The starting design was a nanobody set against a STAS domain-containing protein from Streptomyces. Nothing here rests on measurement: every structure and every effect is a prediction.

Target sequence: MGTRIALSPGGRAATLTVDSDIDDRARPGIESAAARLPFTVRYLTLDLARVDFVDSSLLHVLRTVDLSVSGRGGLLRVRGLRPQPSRLLTLAADLWPEARWQAYAATAGSN

Starting nanobody: QVQLQESGGGLVQPGGSLRLSCAASGTNVKLTIMGWYRQAPGKERELVASIAGDIAIKYAESVEGRFTISRDNVKNTLYLQMNSLKPEDTAMYYCRDFLRDSWGQGTQVTVSS

The predicted pose of the binder on its target:
């Protein structure tokens, strides 16, 4: 199983844990899990601590999940970036500095 | 193993157009971060345009409005449509897969009267 959801007591926070590479095969499951979150969830953590490899599918996942969460007034953060996923986000932030990629990379690096 | 092969360069008059192609194998242009660089004689290689899936596109200021980056996912090919070409666009043009850190061999574009 590549994606798991854990809800806080009270249901206001959730952690979506990914246990697989993030590529086009994993993307639908991750996005679907985020879309099925209870509307009470205000704080979503995307936990990538067990993800060794990502392609540009990570950028799609982040945009889709962030839009879903922020559309209900919530906030998304990323946790546990390994070296290769961190390099991808840093590359994206360098190439597209106006986008949110730097924010995700900075947040994950603080953990 | 990634292989990138550029084509479509040539000699063109100022104001003309060219379309560059970068045929890719060993990588999926839809799922990676791709770009076009150019290097004029005596200058450093510079990024001209970049694309990540259908998420993001960016152009160097010097080419914005004149050049268009795109891709064909079926042919697994990256394109650079270059319109309103100027002599200062003369350079060797390279495609790059940023995630695989792979480069093509380059294709020469010469804009001269």
């Amino acid at each position: 199983m590549g994606t798991r959801i854990a809800l806080s007591p009270g249901g206001r926070a959730a952690t979506l844990t990914v246990d697989s590479d993030i590529d086009d095969r994993a993307r639908p499951g991750i996005e679907s899990a985020a879309a099925r979150l209870p509307f009470t969830v205000r704080y979503l953590t995307l936990d990538l601590a067990r993800v060794d490899f990502v392609d540009s599918s990570l950028l799609h996942v982040l945009r889709t999940v962030d839009l879903s969460v922020s559309g209900r007034g919530g906030l998304l953060r990323v946790r546990g970036l390994r070296p290769q996923p961190s390099r991808l986000l840093t590359l994206a932030a360098d190439l597209w500095p106006e986008a949110r990629w730097q924010a995700y990379a900075a947040t994950a690096g603080s953990n | 193993q990634v292989q990138l092969q550029e084509s479509g360069g040539g000699l063109v008059q100022p104001g003309g157009s060219l379309r560059l192609s970068c045929a890719a194998s060993g990588t999926n242009v839809k799922l990676t971060i791709m770009g076009w660089y150019r290097q004029a004689p005596g200058k450093e290689r510079e990024l001209v345009a970049s694309i990540a899936g259908d998420i993001a596109i960016k152009y160097a200021e010097s080419v914005e409005g004149r050049f268009t980056i795109s891709r064909d996912n079926v042919k697994n090919t990256l394109y650079l449509q270059m319109n309103s070409l100027k002599p200062e666009d003369t350079a060797m043009y390279y495609c790059r897969d940023f995630l695989r850190d792979s480069w093509g061999q380059g294709t020469q574009v010469t804009v001269s009267s």

Residues are numbered sequentially along each chain, not by an antibody scheme, and all mutations are in the binder.

All three CDRs met the target. In CDR1, L31 lay against target loop residues D24 and D55 and hydrogen-bonded through its backbone to target S56, while I33 reached target L91 and W96. In CDR2, A52, A56 and K58 surrounded target W96, and I55 rested on the target's helical residues L59, H60, R63 and W101. In CDR3, F98 and L99 covered target leucines L88, L91 and L95.

## Variant 1: D54N

D54N removed the charge from a CDR2 aspartate that only grazed target H60 and R63. Predicted binding was weaker than for the starting design. N54 made a backbone hydrogen bond to target H60, and binder K30 gained a salt bridge with target D24. These gains do not explain the result, though a negative charge near the target's arginine may have been useful.

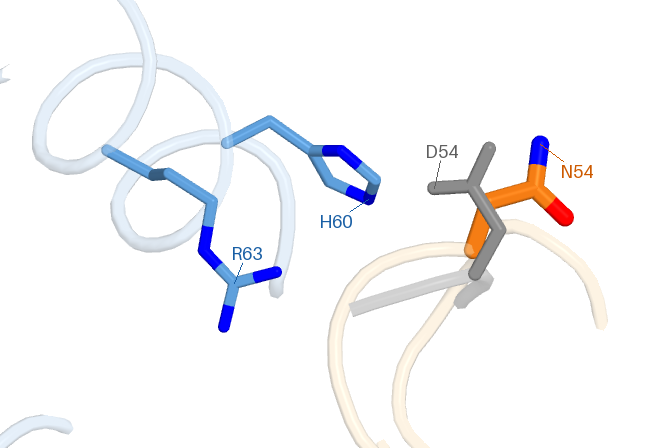
D54N is shown near target H60 and R63, with the old side chain gray, the new one orange and target residues blue. Only one of the repeated predictions is pictured each time, with dashes for its possible hydrogen bonds; the text goes by what most predictions agree on, which may be fewer bonds.

## Variant 2: S50W/K58Y

S50W/K58Y put two aromatic residues into CDR2. S50 had brushed target L95 and W96, while K58 lay against W96 and formed a salt bridge with target E98. The variant was a far poorer predicted binder, and it could not be placed reliably on the target. Crowding around W96 or loss of the lysine's charge could be responsible.

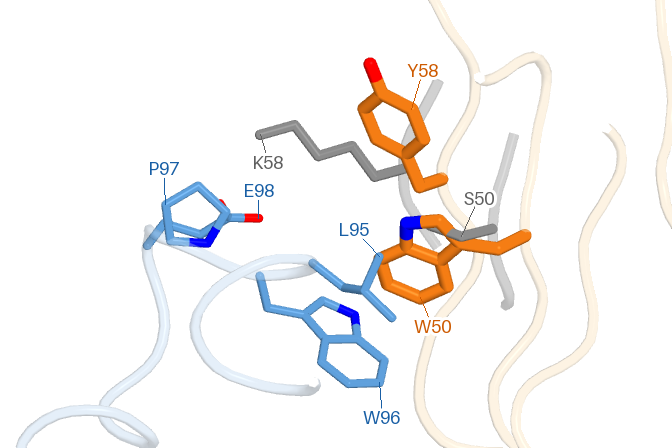
S50W/K58Y is shown with target L95, W96, P97 and E98.

## Variant 3: L99N

L99N replaced the CDR3 leucine that sat against target L88. The mutation was predicted to be very harmful. N99 only skimmed target D55, L88 and L91, probably because a polar amide is a poor partner for a leucine-rich surface.

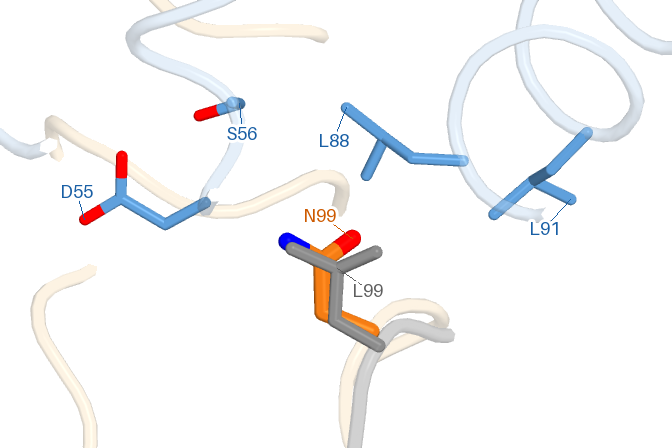
L99N is shown among target D55, S56, L88 and L91.

## Variant 4: I55F/F98T

I55F/F98T enlarged the CDR2 residue touching target L59, H60, R63 and W101, and shrank the CDR3 residue covering target L91 and L95. It underperformed badly in silico. F55 lost target R63, T98 lost target L95, and binder I33 came away from target L91 and W96. Binder L31 also lost a hydrogen bond to target S56, although D54 and K58 found new contacts. The hydrophobic core of the interface seems to have loosened, but the blame cannot be divided between the mutations.

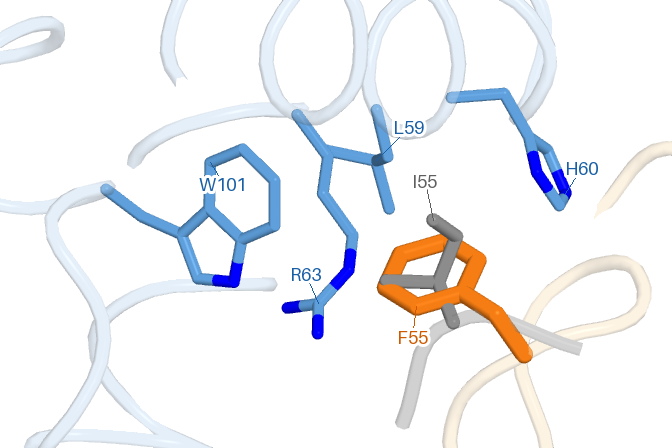
I55F is shown beside target L59, H60, R63 and W101.

## Variant 5: G53S/R100K

G53S/R100K altered two marginal contacts, CDR2 G53 near target H60 and CDR3 R100 near target F53. This variant was predicted to bind more weakly. S53 hydrogen-bonded to H60, while K100 made no lasting contact. The new bond may not have repaid the loss of glycine's backbone freedom, or the arginine may have mattered more than it appeared to.

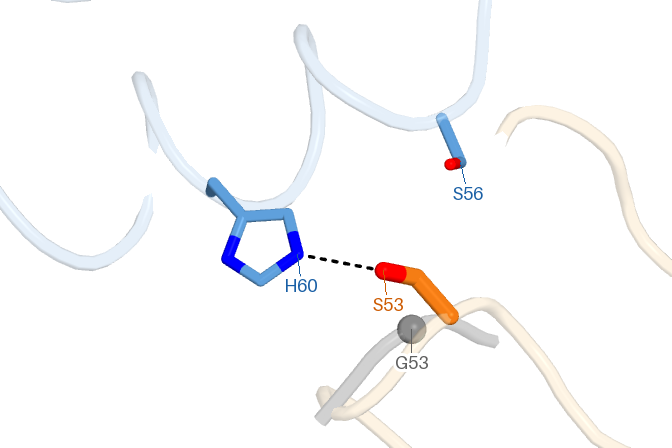
G53S is shown near target S56 and H60.

## Variant 6: L31G

L31G removed the CDR1 side chain lying against target D24 and D55, at the position whose backbone bonded to target S56. The mutation was predicted to be helpful, and the variant replaced the starting design as the running best. G31 kept the hydrogen bonding to S56, and neighboring binder K30 formed a salt bridge with target D24. A greasy leucine was probably ill suited to two aspartates, whereas glycine preserved the backbone contact without covering their charges.

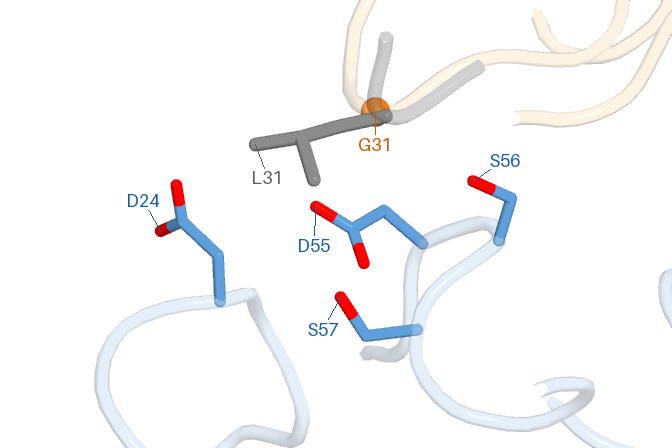
L31G is shown with target D24, D55, S56 and S57.

## Variant 7: I55V

I55V trimmed one carbon from the isoleucine resting on target L59, H60, R63 and W101. It was a poorer predicted binder than the running best. V55 kept the other contacts but lost R63, as phenylalanine had. Isoleucine's particular shape, more than size alone, seems to fit this patch.

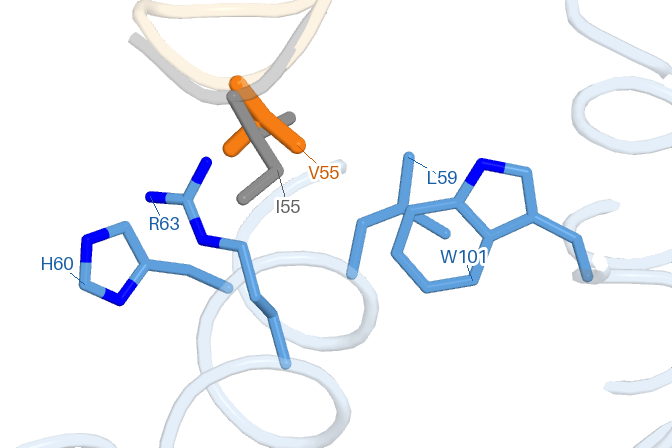
I55V is shown against target L59, H60, R63 and W101.

## Variant 8: K30R/D54L

K30R/D54L changed the lysine that lay against target D24 and paired with its charge, along with the aspartate whose backbone now bonded to target H60. Predicted binding was much weaker. R30 kept the salt bridge but not the close packing, and L54 kept the backbone bond. As in variant 1, position 54 had lost its charge, which is suggestive, but K30R may also have contributed.

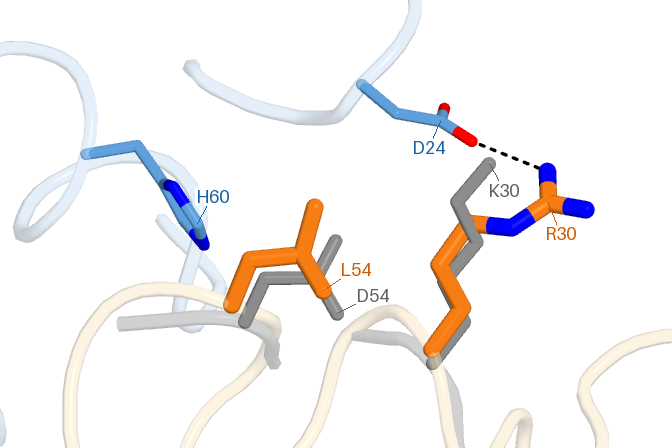
K30R/D54L is shown with target D24 and H60.

## Variant 9: A56I

A56I enlarged a CDR2 alanine that touched target W96. The variant underperformed the running best in silico. I56 reached target L59, H60 and W101 as well as W96, but binder I55 lost its hold on L59 and W101. The larger residue apparently displaced its neighbor, so its extra contacts came at a price.

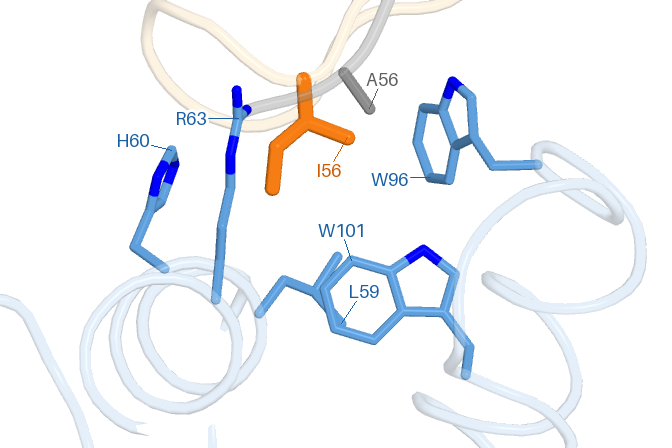
A56I is shown among target L59, H60, R63, W96 and W101.

## Variant 10: T32S

T32S took a methyl group from a CDR1 threonine that was only just in contact with target S56. The variant was predicted to bind more tightly and became the running best, carrying L31G/T32S. S32 made the same faint contact, so the interface offers no explanation. A smaller residue may have let the loop settle more easily.

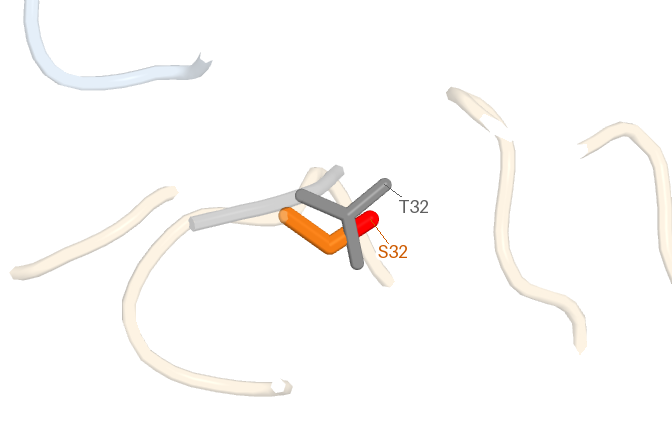
T32S is shown with no target residue close enough to be drawn.

## Variant 11: A56I

A56I was now made in the background containing S32, again replacing the alanine beside target W96. The mutation was predicted to be harmful. Once more I56 took target L59 and W101 from binder I55, and this time binder D54 also lost its backbone bond to target H60. The repeat supports the idea that positions 55 and 56 competed for space.

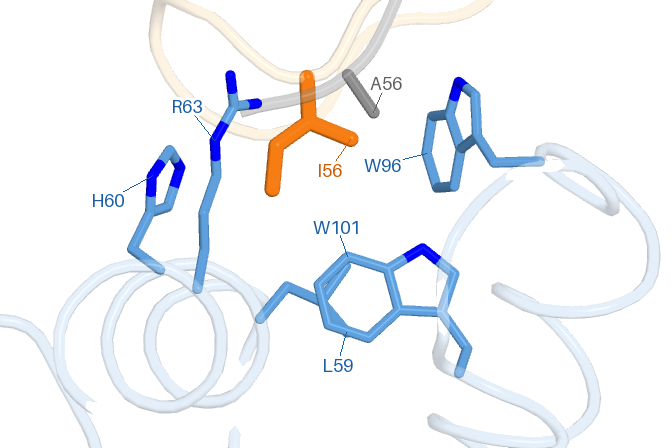
A56I is shown with target L59, H60, R63, W96 and W101.

## Variant 12: S32I

S32I put a branched hydrophobic residue in place of the serine that skirted target S56. The result was a much poorer predicted binder. I32 still hardly met S56, but binder K58 lost its salt bridge with target E98. Serine, threonine and isoleucine ranked from smallest to largest, which suggests an indirect effect of bulk on the loop's shape.

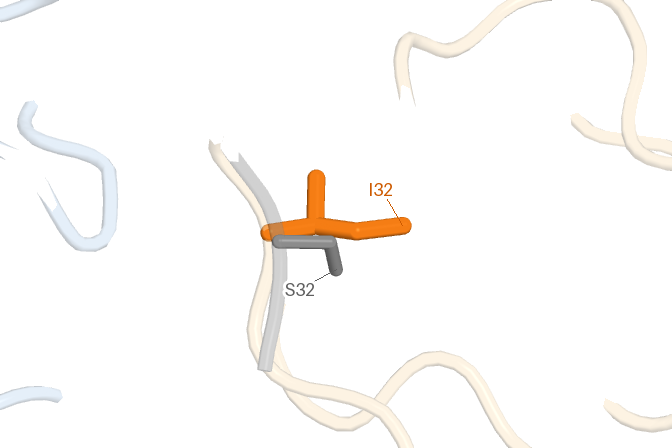
S32I is shown without target residues, none being near enough to draw.

## Variant 13: I51T/K58R

I51T/K58R changed two CDR2 residues. I51 had been at the fringe of target W96, while K58 lay against W96 and paired with target E98. The variant outperformed the running best in silico and took its place, adding both mutations to L31G/T32S. T51 remained peripheral. R58 gave up the salt bridge, but hydrogen-bonded to the backbone of target L95 and lay across W96 and P97. Binder D54 lost its backbone bond to target H60. Arginine's flat, hydrogen-bonding guanidinium group plausibly suits these rings and the nearby backbone, although neither mutation was tried alone.

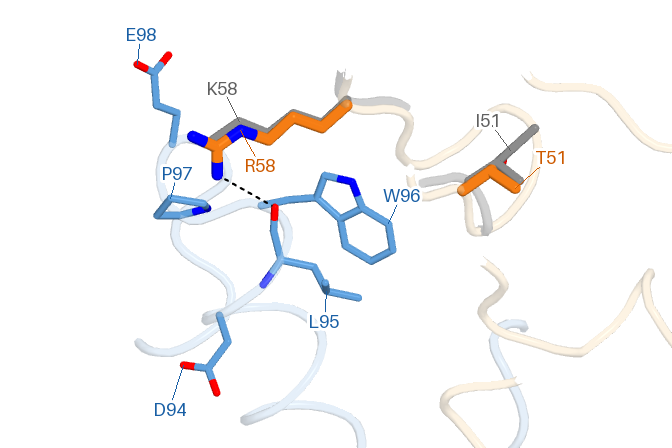
I51T/K58R is shown with target D94, L95, W96, P97 and E98.

## Variant 14: A52G/A56D

A52G/A56D replaced both CDR2 alanines touching target W96. It was predicted to bind far more weakly. G52 kept only glancing contacts, while D56 stayed on W96 and formed a salt bridge with target R63. Binder S50, which in the running best touched and hydrogen-bonded to W96, lost both interactions. Binder I55 lost target W101, though L99 regained target L88. The new charge pair apparently could not offset a poorer fit around W96, whichever mutation caused it.

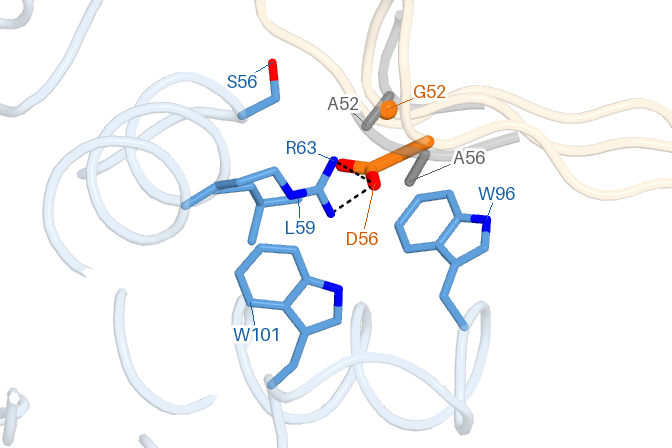
A52G/A56D is shown with target S56, L59, R63, W96 and W101.

## Variant 15: A56K

A56K placed a long, positive side chain where alanine had met target W96. In silico, it underperformed by a wide margin. K56 still touched W96, but binder S50 again lost its packing and hydrogen bond there. Hydrophobic, acidic and basic replacements had now all been accompanied by lost neighboring contacts, which points to limited room at position 56.

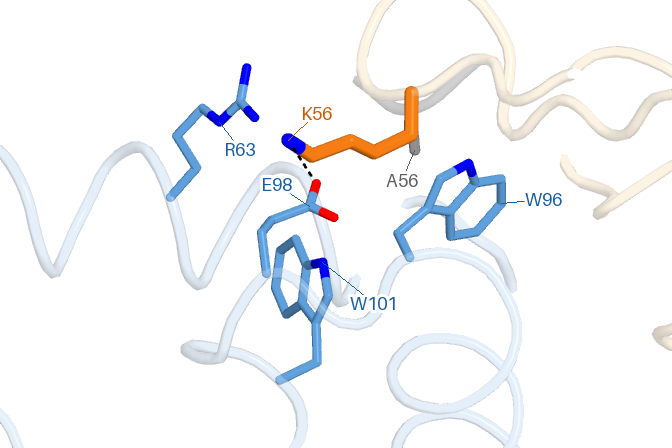
A56K is shown beside target R63, W96, E98 and W101.

## Variant 16: I33S

I33S shrank the CDR1 isoleucine that by now bridged target L88, L91 and W96. The mutation was predicted to be severely harmful. S33 scarcely reached L88 and W96, and binder R58 lost its packing against W96. Binder L99 shifted from target D55 to L88. A small polar residue probably left a gap in the middle of the hydrophobic interface.

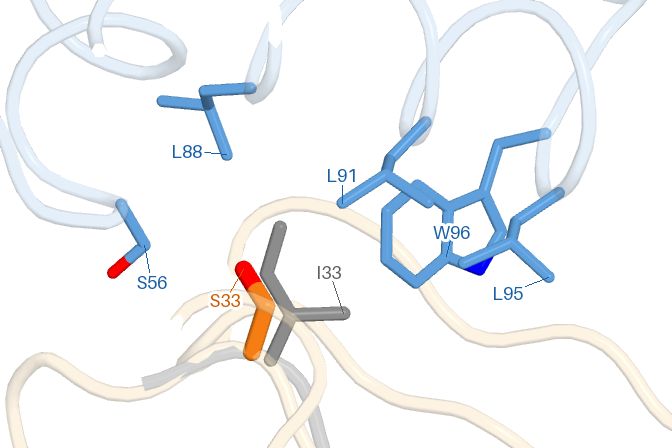
I33S is shown among target S56, L88, L91, L95 and W96.

## The best design and what the target wants

The best design was variant 13, carrying L31G/T32S/I51T/K58R. It was a far better predicted binder than the start, with a confidently modelled interface.

Final sequence: QVQLQESGGGLVQPGGSLRLSCAASGTNVKGSIMGWYRQAPGKERELVASTAGDIAIRYAESVEGRFTISRDNVKNTLYLQMNSLKPEDTAMYYCRDFLRDSWGQGTQVTVSS

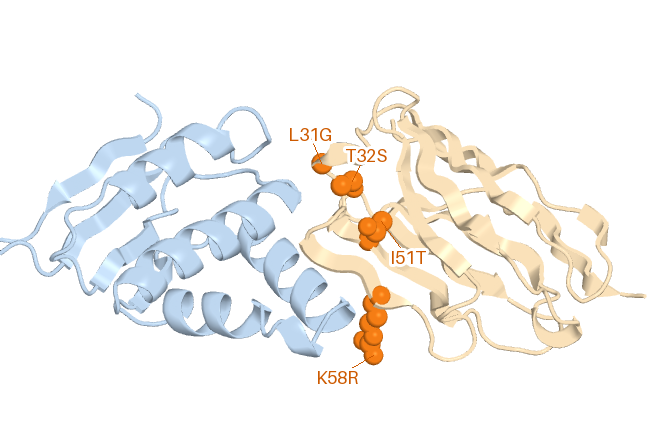
The final complex is shown with the target pale blue, the binder pale orange and the side chains that differ from the start as orange spheres.

The predictions favor a close, largely hydrophobic fit around target W96 and leucines L88, L91 and L95. On the binder, that means isoleucine at 33, leucine at 99 and probably phenylalanine at 98. Small residues at 50, 52 and 56 flank W96, with the clearest evidence for alanine at 56. Arginine at 58, introduced together with threonine at 51, covers the L95 to P97 edge. Isoleucine at 55 best fits the target's L59, H60, R63 and W101 patch.

On the polar side, the predictions favor binder glycine at 31 for backbone bonding to target S56, serine at 32, aspartate at 54 near target H60 and, less certainly, lysine at 30 facing target D24. They disfavor bulk at binder positions 31, 32 and 56, polar residues at 33 and 99, and new hydrogen bonds or salt bridges bought at the expense of the fit around W96.